# Reshaping a minibinder against a bacterial TonB C-terminal domain-containing protein

The starting design is a 64-residue minibinder that lays two helices and a short loop against its target, a bacterial TonB C-terminal domain-containing protein.

Target sequence: MKPSESIDMKGRLTLQKRNAAGELVEQVAADNSIMLSGRELVARMFIHKAIDPPIDPISYVAVGTGTTAVDPANTQLQTELFRKPINTIDPTQHVTTTSDKKIKLTISAELDFNEANGALTEAGLFNAANAGVMYNRVVFDPINKSTDFKLTLIWEIVF

Starting binder sequence: SEQNEIAKLIIIKHLAKKVRDARKKYGDTEDYQEYKAHIMMKISFVQFLFAVLLSPEELEKLIQ

A model of the two together, with the target as the first chain:
């Protein structure tokens, strides 16, 4: 018998669409894999003591209307529409133990009634308000965002 | 931020414990080394996610 551990980290994005009364009217979920861009950080960590330029933490979600299949070499969304700062991570609420003794990190953001309206099909996590490094990209069946709805994005990453 | 540091350390300490436990159970075998390599890749992604780096010495202490 031998130990096993997948080299890929799996993420799950859930999108929740709510009306002005706060009622959940639609929910879409998609699984995704981590992008290759994180490997550059690993290499820089092992070959020198300082990172130049400094790398910022993941701090934004972006959404878009592109539909091309996810490729691990992707560095940006196909058709980016909007970026939103993620909610503050509170370790006591957002770093939890699963029933099979793994650790789950939860990252979220909310798109208000007037934000990111369109037929959303893709999302990604970024470390900057513009450009930056993309951590992951997920493509999903369209969810139509309009001014009648807020949209909550919930990313769960299991380690 | 302090919250990012705390979150990072929780996740990395969990992963490091998996390496230590596997070493105790399976010994220093090729199967253990492959398992360790996969865990170390996950630790690297956590450091990227929070942009907080451990030195090689600090990381070695956690997995010893």
């Amino acid at each position: 018998m031998k130990p096993s551990e997948s080299i890929d980290m799996k993420g799950r994005l859930t999108l929740q669409k709510r009306n002005a009364a706060g009622e959940l009217v639609e929910q879409v979920a998609a699984d995704n894999s981590i992008m290759l861009s994180g490997r550059e950080l690993v290499a820089r960590m092992f070959i020198h003591k300082a990172i130049d330029p400094p790398i910022d933490p993941i701090s934004y979600v972006a959404v878009g209307t592109g539909t091309t299949a996810v490729d691990p070499a992707n560095t940006q969304l196909q058709t980016e529409l909007f970026r939103k700062p993620i909610n503050t991570i509170d370790p006591t609420q957002h770093v939890t133990t699963t029933s099979d003794k793994k650790i789950k990190l939860t990252i979220s953001a909310e798109l208000d009634f007037n934000e990111a309206n369109g037929a959303l099909t893709e999302a990604g996590l970024f470390n900057a308000a513009n450009a930056g490094v993309m951590y992951n990209r997920v493509v999903f069946d369209p969810i139509n965002k309009s001014t009648d709805f807020k949209l909550t994005l919930i990313w769960e990453i299991v380690f | 931020s302090e919250q990012n540091e705390i979150a990072k350390l929780i996740i990395i300490k969990h992963l490091a414990k998996k390496v230590r436990d596997a070493r105790k159970k399976y010994g220093d075998t090729e199967d253990y080394q492959e398992y360790k390599a996969h865990i170390m890749m996950k630790i690297s992604f956590v450091q990227f996610l929070f942009a907080v780096l451990l030195s090689p010495e600090e990381l070695e202490k956690l997995i010893q």

The binder's first helix runs past the target's Pro91, Val95, Ile103 and Phe159. Its second helix follows the target's N-terminal segment, around Glu5, then reaches a largely hydrophobic surface that includes Met9, Ile34, Leu105 and Tyr135. The loop that follows rests against the target's Met45 and the stretch from Ile55 to Pro57.

All structures and outcomes here come from computational prediction, with nothing measured in the lab. Each design makes one replacement in the baseline, the best design up to that point.

## Tyr35His

With Tyr35His applied, predicted binding to the target drops sharply. In the baseline, Tyr35 on the binder's second helix lies against the target's Pro3, Ser4 and Glu5. Histidine is smaller and more polar, and may cover this stretch of chain less well. The variant cannot be placed reliably on the target, so its contacts are unknown. Tyr35 stays.

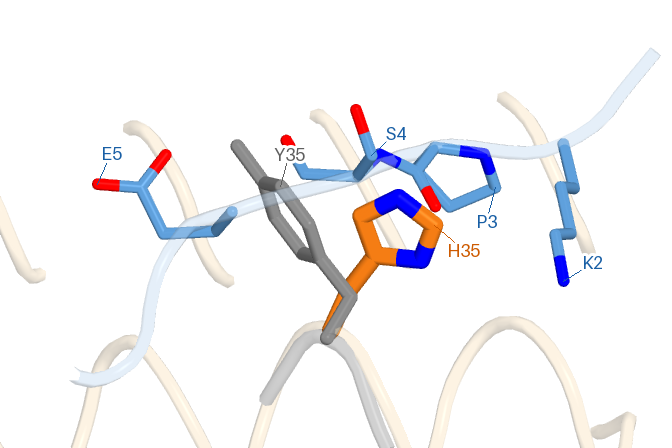
Tyr35His overlaid on the baseline pose, with the old side chain in gray, the new one in orange, and the target's Lys2, Pro3, Ser4 and Glu5 in blue. The close-ups each come from a single predicted structure, whose polar contacts are dashed; the text follows the consensus of the predictions, so the two can differ.

## Phe50Pro

Following Phe50Pro, the complex shows impaired binding in the prediction. The binder's Phe50 ends the second helix and leans on the target's Leu105. Proline removes that broad hydrophobic ring and also constrains the backbone. Either could hurt, but the variant's position is too uncertain to tell, and it is dropped.

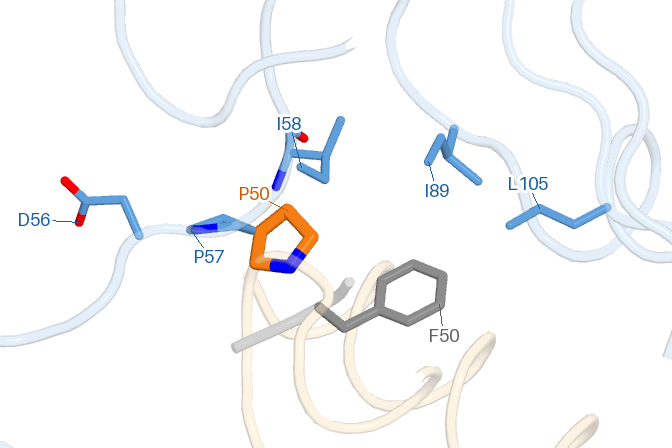
Phe50Pro overlaid on the baseline pose, near the target's Pro57, Ile58, Ile89 and Leu105.

## Ala51Gln

In the Ala51Gln variant, the bond with the target is predicted to be much weaker than in the baseline. Ala51, in the binder's loop, nestles against the target's Ile55, Asp56 and Pro57. No dependable pose emerges with glutamine, whose long, polar side chain plausibly needs more room than this spot offers. The alanine remains.

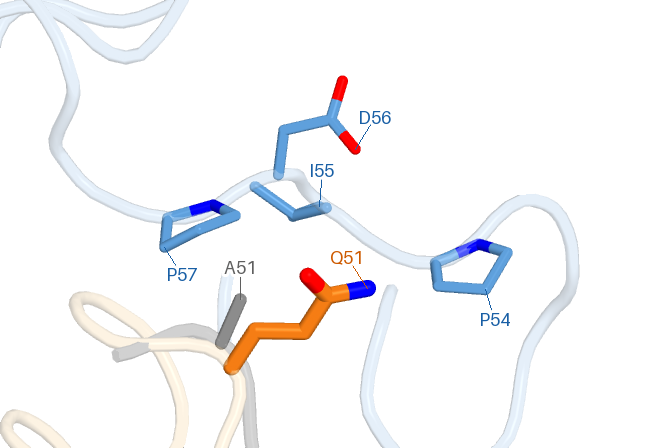
Ala51Gln beside the target's Pro54, Ile55, Asp56 and Pro57.

## Leu53Phe

With Leu53Phe applied, binding is predicted to improve. Both side chains reach from the binder's loop to the target's Met45, but an aromatic ring offers a broader face, and methionine often sits well against one. Elsewhere, the binder's Met41 picks up a contact with the target's Ile7, which may also contribute. Leu53Phe joins the baseline.

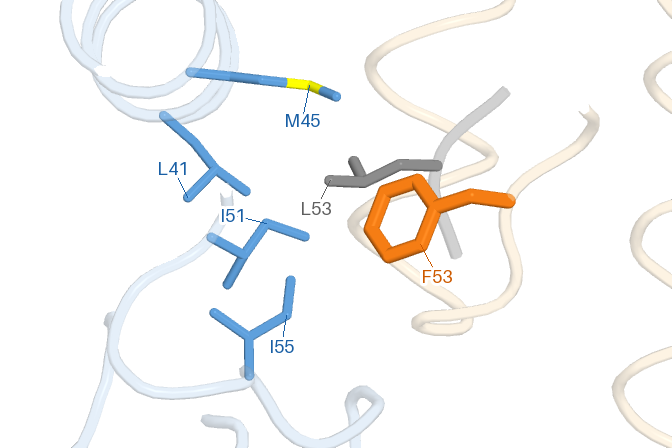
Leu53Phe with the target's Leu41, Met45, Ile51 and Ile55.

## Phe48Ser

Following Phe48Ser, the modelled complex shows severely impaired binding. In the baseline, Phe48 on the binder's second helix sits among the target's Leu41, Met45 and Ile55, while its backbone hydrogen-bonds to the target's Tyr135. Serine is small and polar, and would probably leave this hydrophobic patch unfilled. The variant finds no convincing position, and Phe48 is kept.

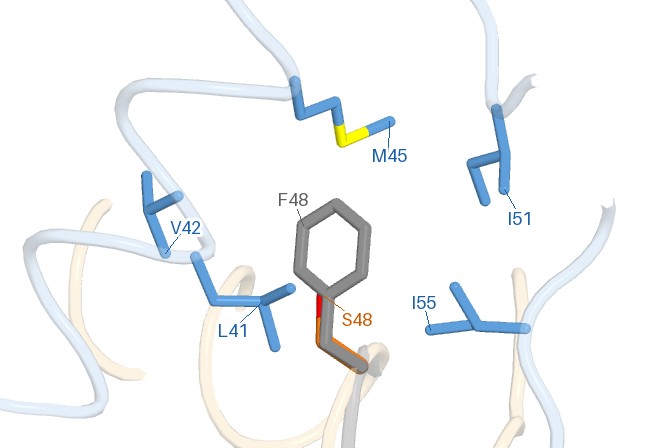
Phe48Ser overlaid on the baseline pose, among the target's Leu41, Val42, Met45 and Ile55.

## Ile11Ala

In the Ile11Ala variant, the expected bond with the target is far weaker than in the baseline. Ile11 extends from the binder's first helix to the target's Ile103 and Phe159. Alanine suits a helix well but has little reach, so lost hydrophobic packing is the likely cost, though there is no trustworthy pose to confirm it. Ile11 stays.

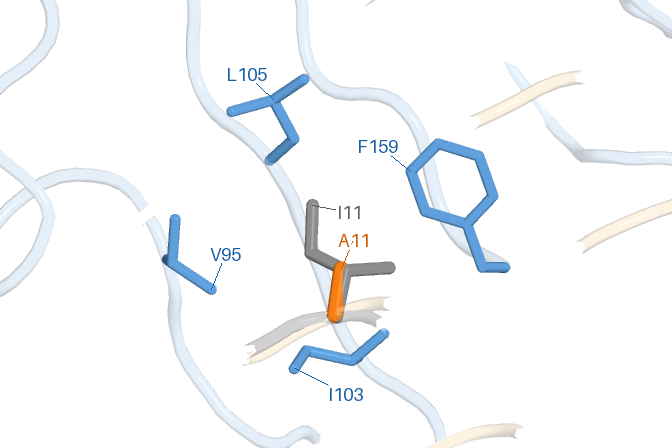
Ile11Ala overlaid on the baseline pose, facing the target's Val95, Ile103, Leu105 and Phe159.

## Lys42Arg

With Lys42Arg applied, computed binding is greatly reduced. Lys42, on the binder's second helix, forms a salt bridge with the target's Glu5, hydrogen-bonds to the backbone of Ser6, and lies against Met9 and Phe159. Arginine keeps the positive charge, yet the variant's placement becomes unreliable. Its wide, flat tip may not fit where lysine's compact amino group does. The baseline keeps lysine.

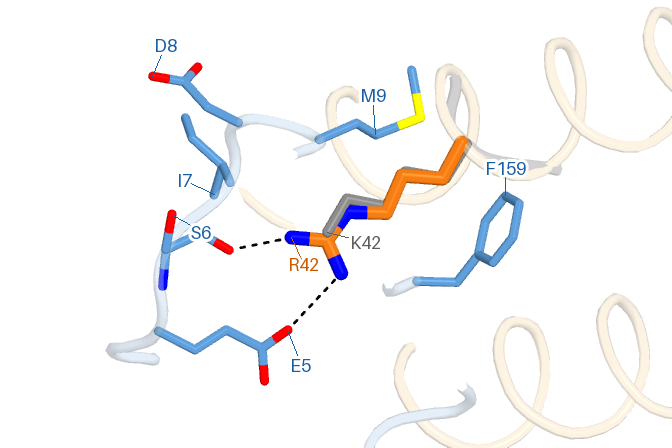
Lys42Arg near the target's Glu5, Ser6, Asp8, Met9 and Phe159.

## Leu49Met

Following Leu49Met, the complex shows improved binding in the model. At this position on the binder's second helix, both residues touch the target's Ile58 and Tyr135 and make a backbone-to-backbone hydrogen bond with Ile58. Flexible, unbranched methionine may settle in more comfortably, but the local contacts do not explain the gain.

Farther away, the binder's His14 trades a hydrogen bond to the backbone of the target's Lys101 for one to the backbone of Phe159, which it now also rests against. Leu49Met is carried forward alongside Leu53Phe.

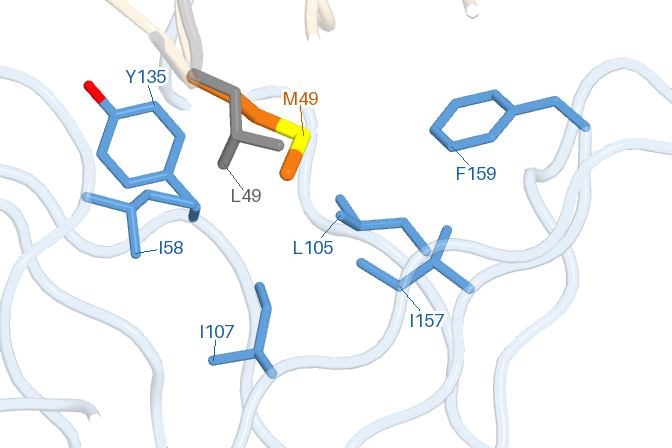
Leu49Met with the target's Ile58, Leu105, Tyr135 and Phe159.

## Phe45Ala

In the Phe45Ala variant, the predicted bond is much weaker than in the baseline. Phe45, on the binder's second helix, presses into the target's Met9, Ile34 and Tyr135. Cutting it back to a methyl group presumably leaves a gap between these side chains, and the model no longer settles on a pose. The replacement is discarded.

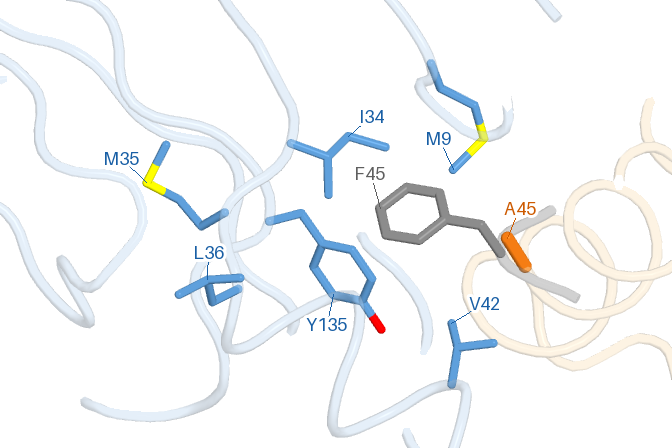
Phe45Ala facing the target's Met9, Ile34, Leu36 and Tyr135.

## His38Phe

With His38Phe applied, binding is expected to fall steeply. His38, on the binder's second helix, touches the target's Glu5 and Ile7 and hydrogen-bonds to the backbone of Glu5. Phenylalanine touches the same residues, but its ring has no nitrogen to make that bond. This suggests that the polar link matters and that a ring alone is not enough. His38 stays.

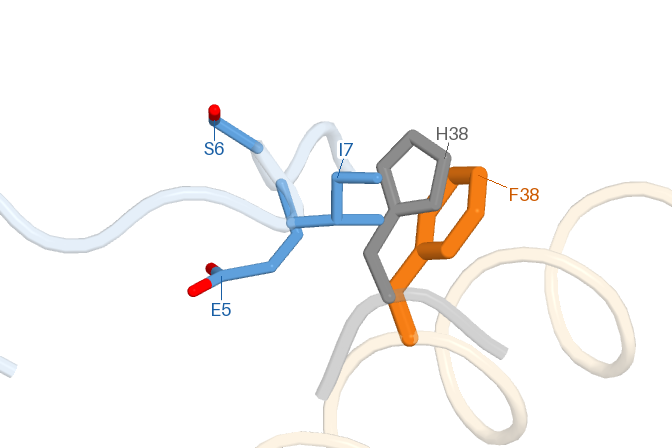
His38Phe beside the target's Glu5, Ser6 and Ile7.

## Phe50His

Following Phe50His, predicted binding is badly impaired, and the binder has no well-defined position. Unlike proline, histidine leaves the backbone unconstrained and keeps an aromatic ring, though a smaller, more polar one. Taken together, the two variants suggest that the target's Leu105 favors a large nonpolar partner. The binder retains Phe50.

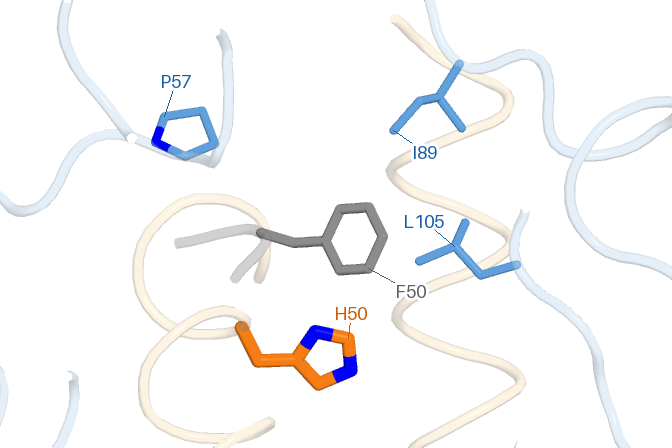
Phe50His overlaid on the baseline pose, near the target's Pro57, Ile89 and Leu105.

## Tyr26Lys

In the Tyr26Lys variant, the modelled bond is far weaker than in the baseline. Tyr26, late in the binder's first helix, lies against the target's Lys2 and Pro3. Lysine gives up a flat ring of the kind that stacks well on proline, and could bring a positive charge close to the target's own lysine. With the pose uncertain, both explanations are tentative. Tyr26 is kept.

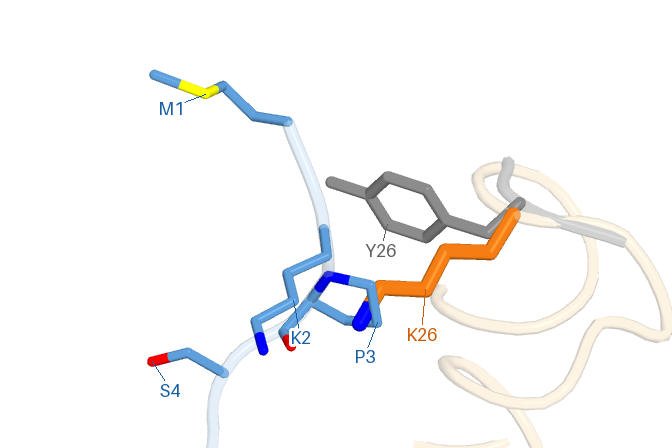
Tyr26Lys overlaid on the baseline pose, by the target's Met1, Lys2, Pro3 and Ser4.

## His14Ser

With His14Ser applied, predicted binding is strongly reduced. His14, on the binder's first helix, spans the target's Lys102, Ile103 and Phe159 and hydrogen-bonds to the backbone of Phe159. Serine keeps only the contact with Ile103, apparently too short for the rest.

The binder's Ile11 also loses the target's Leu105, and its Leu15 loses Phe159, as though the helix had loosened. New contacts from the binder's Lys42 to the target's Ile7, and from its Met49 to Phe159, do not seem to compensate. His14 remains.

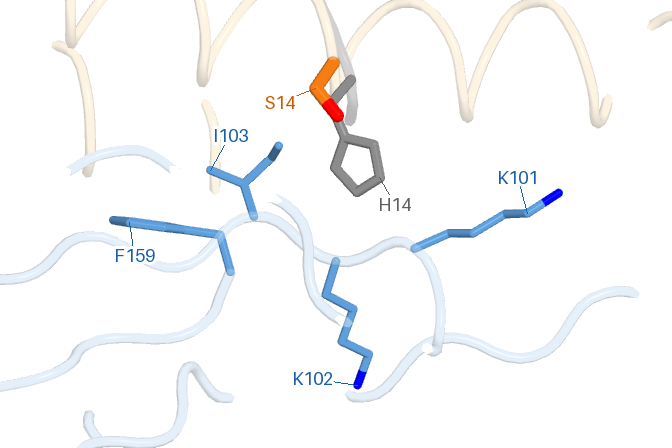
His14Ser with the target's Lys101, Lys102, Ile103 and Phe159.

## Phe53Leu

Following Phe53Leu, which restores the starting residue, the complex shows much poorer computed binding. In the current baseline, the binder's Phe53 rests on the target's Met45 and Ile55, whereas leucine only grazes the target's His48. The backbone of the binder's Phe48 also loses its hydrogen bond to the target's Tyr135. The larger ring seems to help seat this end of the binder, and Phe53 stays.

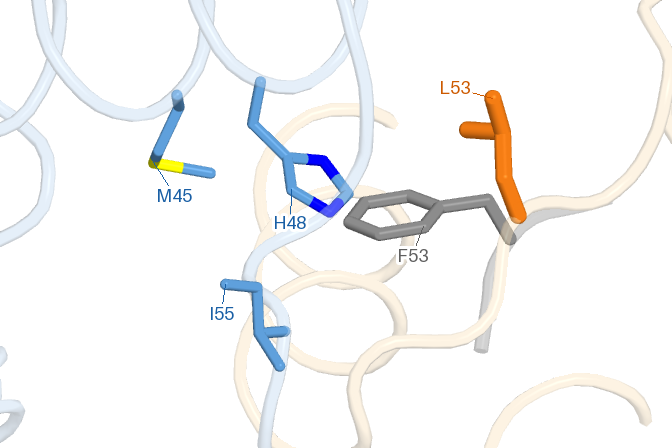
Phe53Leu near the target's Met45, His48 and Ile55.

## Phe45Asp

In the Phe45Asp variant, the bond is predicted to be far weaker than in the baseline, and no credible pose is found. As with alanine, the binder loses the ring that meets the target's Met9, Ile34 and Tyr135. Aspartate would also put a charge in mostly nonpolar surroundings. Both results point to a need for hydrophobic bulk, so Phe45 is retained.

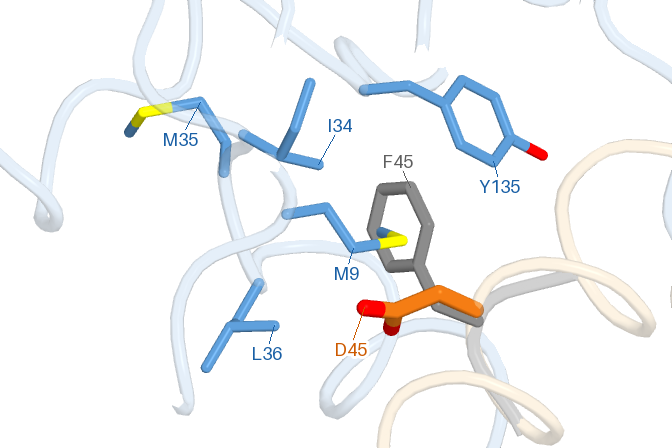
Phe45Asp overlaid on the baseline pose, facing the target's Met9, Ile34, Leu36 and Tyr135.

## Gln3Asn

With Gln3Asn applied, modelled binding is enhanced. Gln3, at the start of the binder's first helix, touches the target's Pro91. Asparagine keeps that contact and adds a hydrogen bond to the backbone of the target's Ile89. Being one carbon shorter probably puts its amide in a better place for that bond. Gln3Asn enters the baseline.

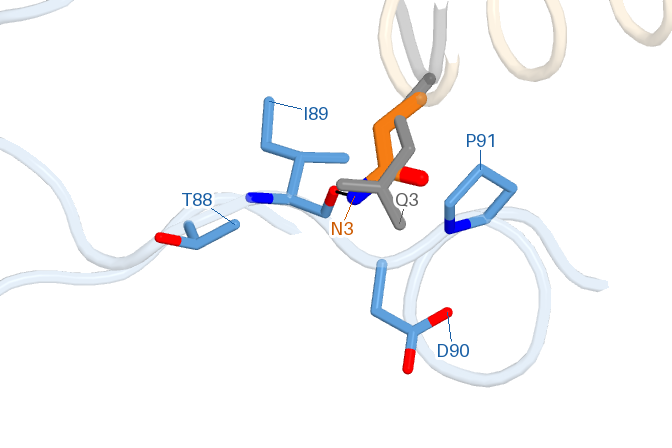
Gln3Asn beside the target's Thr88, Ile89, Asp90 and Pro91.

## Lys18Arg

Following Lys18Arg, the complex shows essentially unchanged predicted binding. Lys18, on the binder's first helix, forms a salt bridge with the target's Glu5. Arginine instead hydrogen-bonds to the backbone of the target's Phe159, while the binder's His14 leaves Phe159 and bonds to the backbone of the target's Lys101.

The binder's Ala7 and Ile11 gain contacts with the target's Pro91 and Ile103, respectively, and the binder's Lys42 stops packing against Glu5. These exchanges appear to cancel out, and the baseline keeps Lys18.

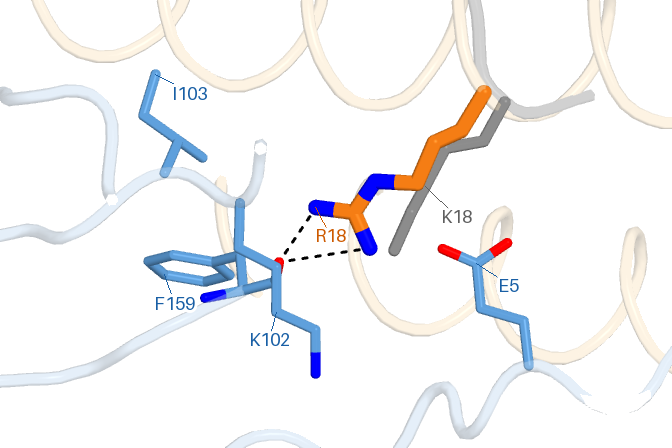
Lys18Arg with the target's Glu5, Lys102, Ile103 and Phe159.

## What this target wants from a binder

The best design is Gln3Asn/Leu49Met/Leu53Phe. It has a confidently modelled interface and is predicted to bind far better than the starting design.

Final binder sequence: SENNEIAKLIIIKHLAKKVRDARKKYGDTEDYQEYKAHIMMKISFVQFMFAVFLSPEELEKLIQ

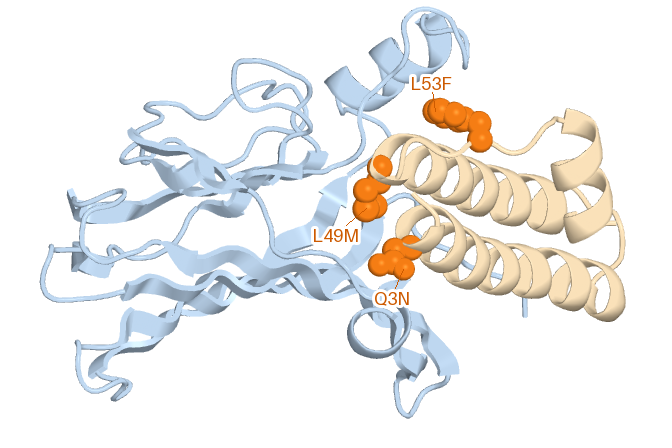
The final complex, with the target in pale blue, the binder in pale orange, and the side chains of Gln3Asn/Leu49Met/Leu53Phe as orange spheres.

The predictions favor a substantial hydrophobic core. On the binder, that means phenylalanine at 45, 48 and 50, methionine at 49 and isoleucine at 11, together covering the target's surface from Met9 and Ile34 across to Leu105, Tyr135 and Phe159. In the binder's loop, they favor a small alanine at 51 and phenylalanine over leucine at 53. Phe53 makes no clear contact in the final model, however, so how it helps is uncertain.

Around that core, the favored residues are flat rings and well-placed polar groups. The binder's Tyr26 and Tyr35 cover the target's N-terminal segment. Its Asn3, His14 and His38 hydrogen-bond to the target's backbone at Ile89, Phe159 and Glu5, respectively, and its Lys42 pairs with Glu5 while also bonding to the nearby backbone. Binder position 18 accepts either lysine or arginine.

The predictions argue against shrinking the binder's hydrophobic side chains or making them polar, replacing its tyrosine rings, crowding position 51, and removing its hydrogen bonds to the target's backbone. Even a conservative replacement needs checking, since arginine is tolerated at binder position 18 but is predicted to be very costly at 42.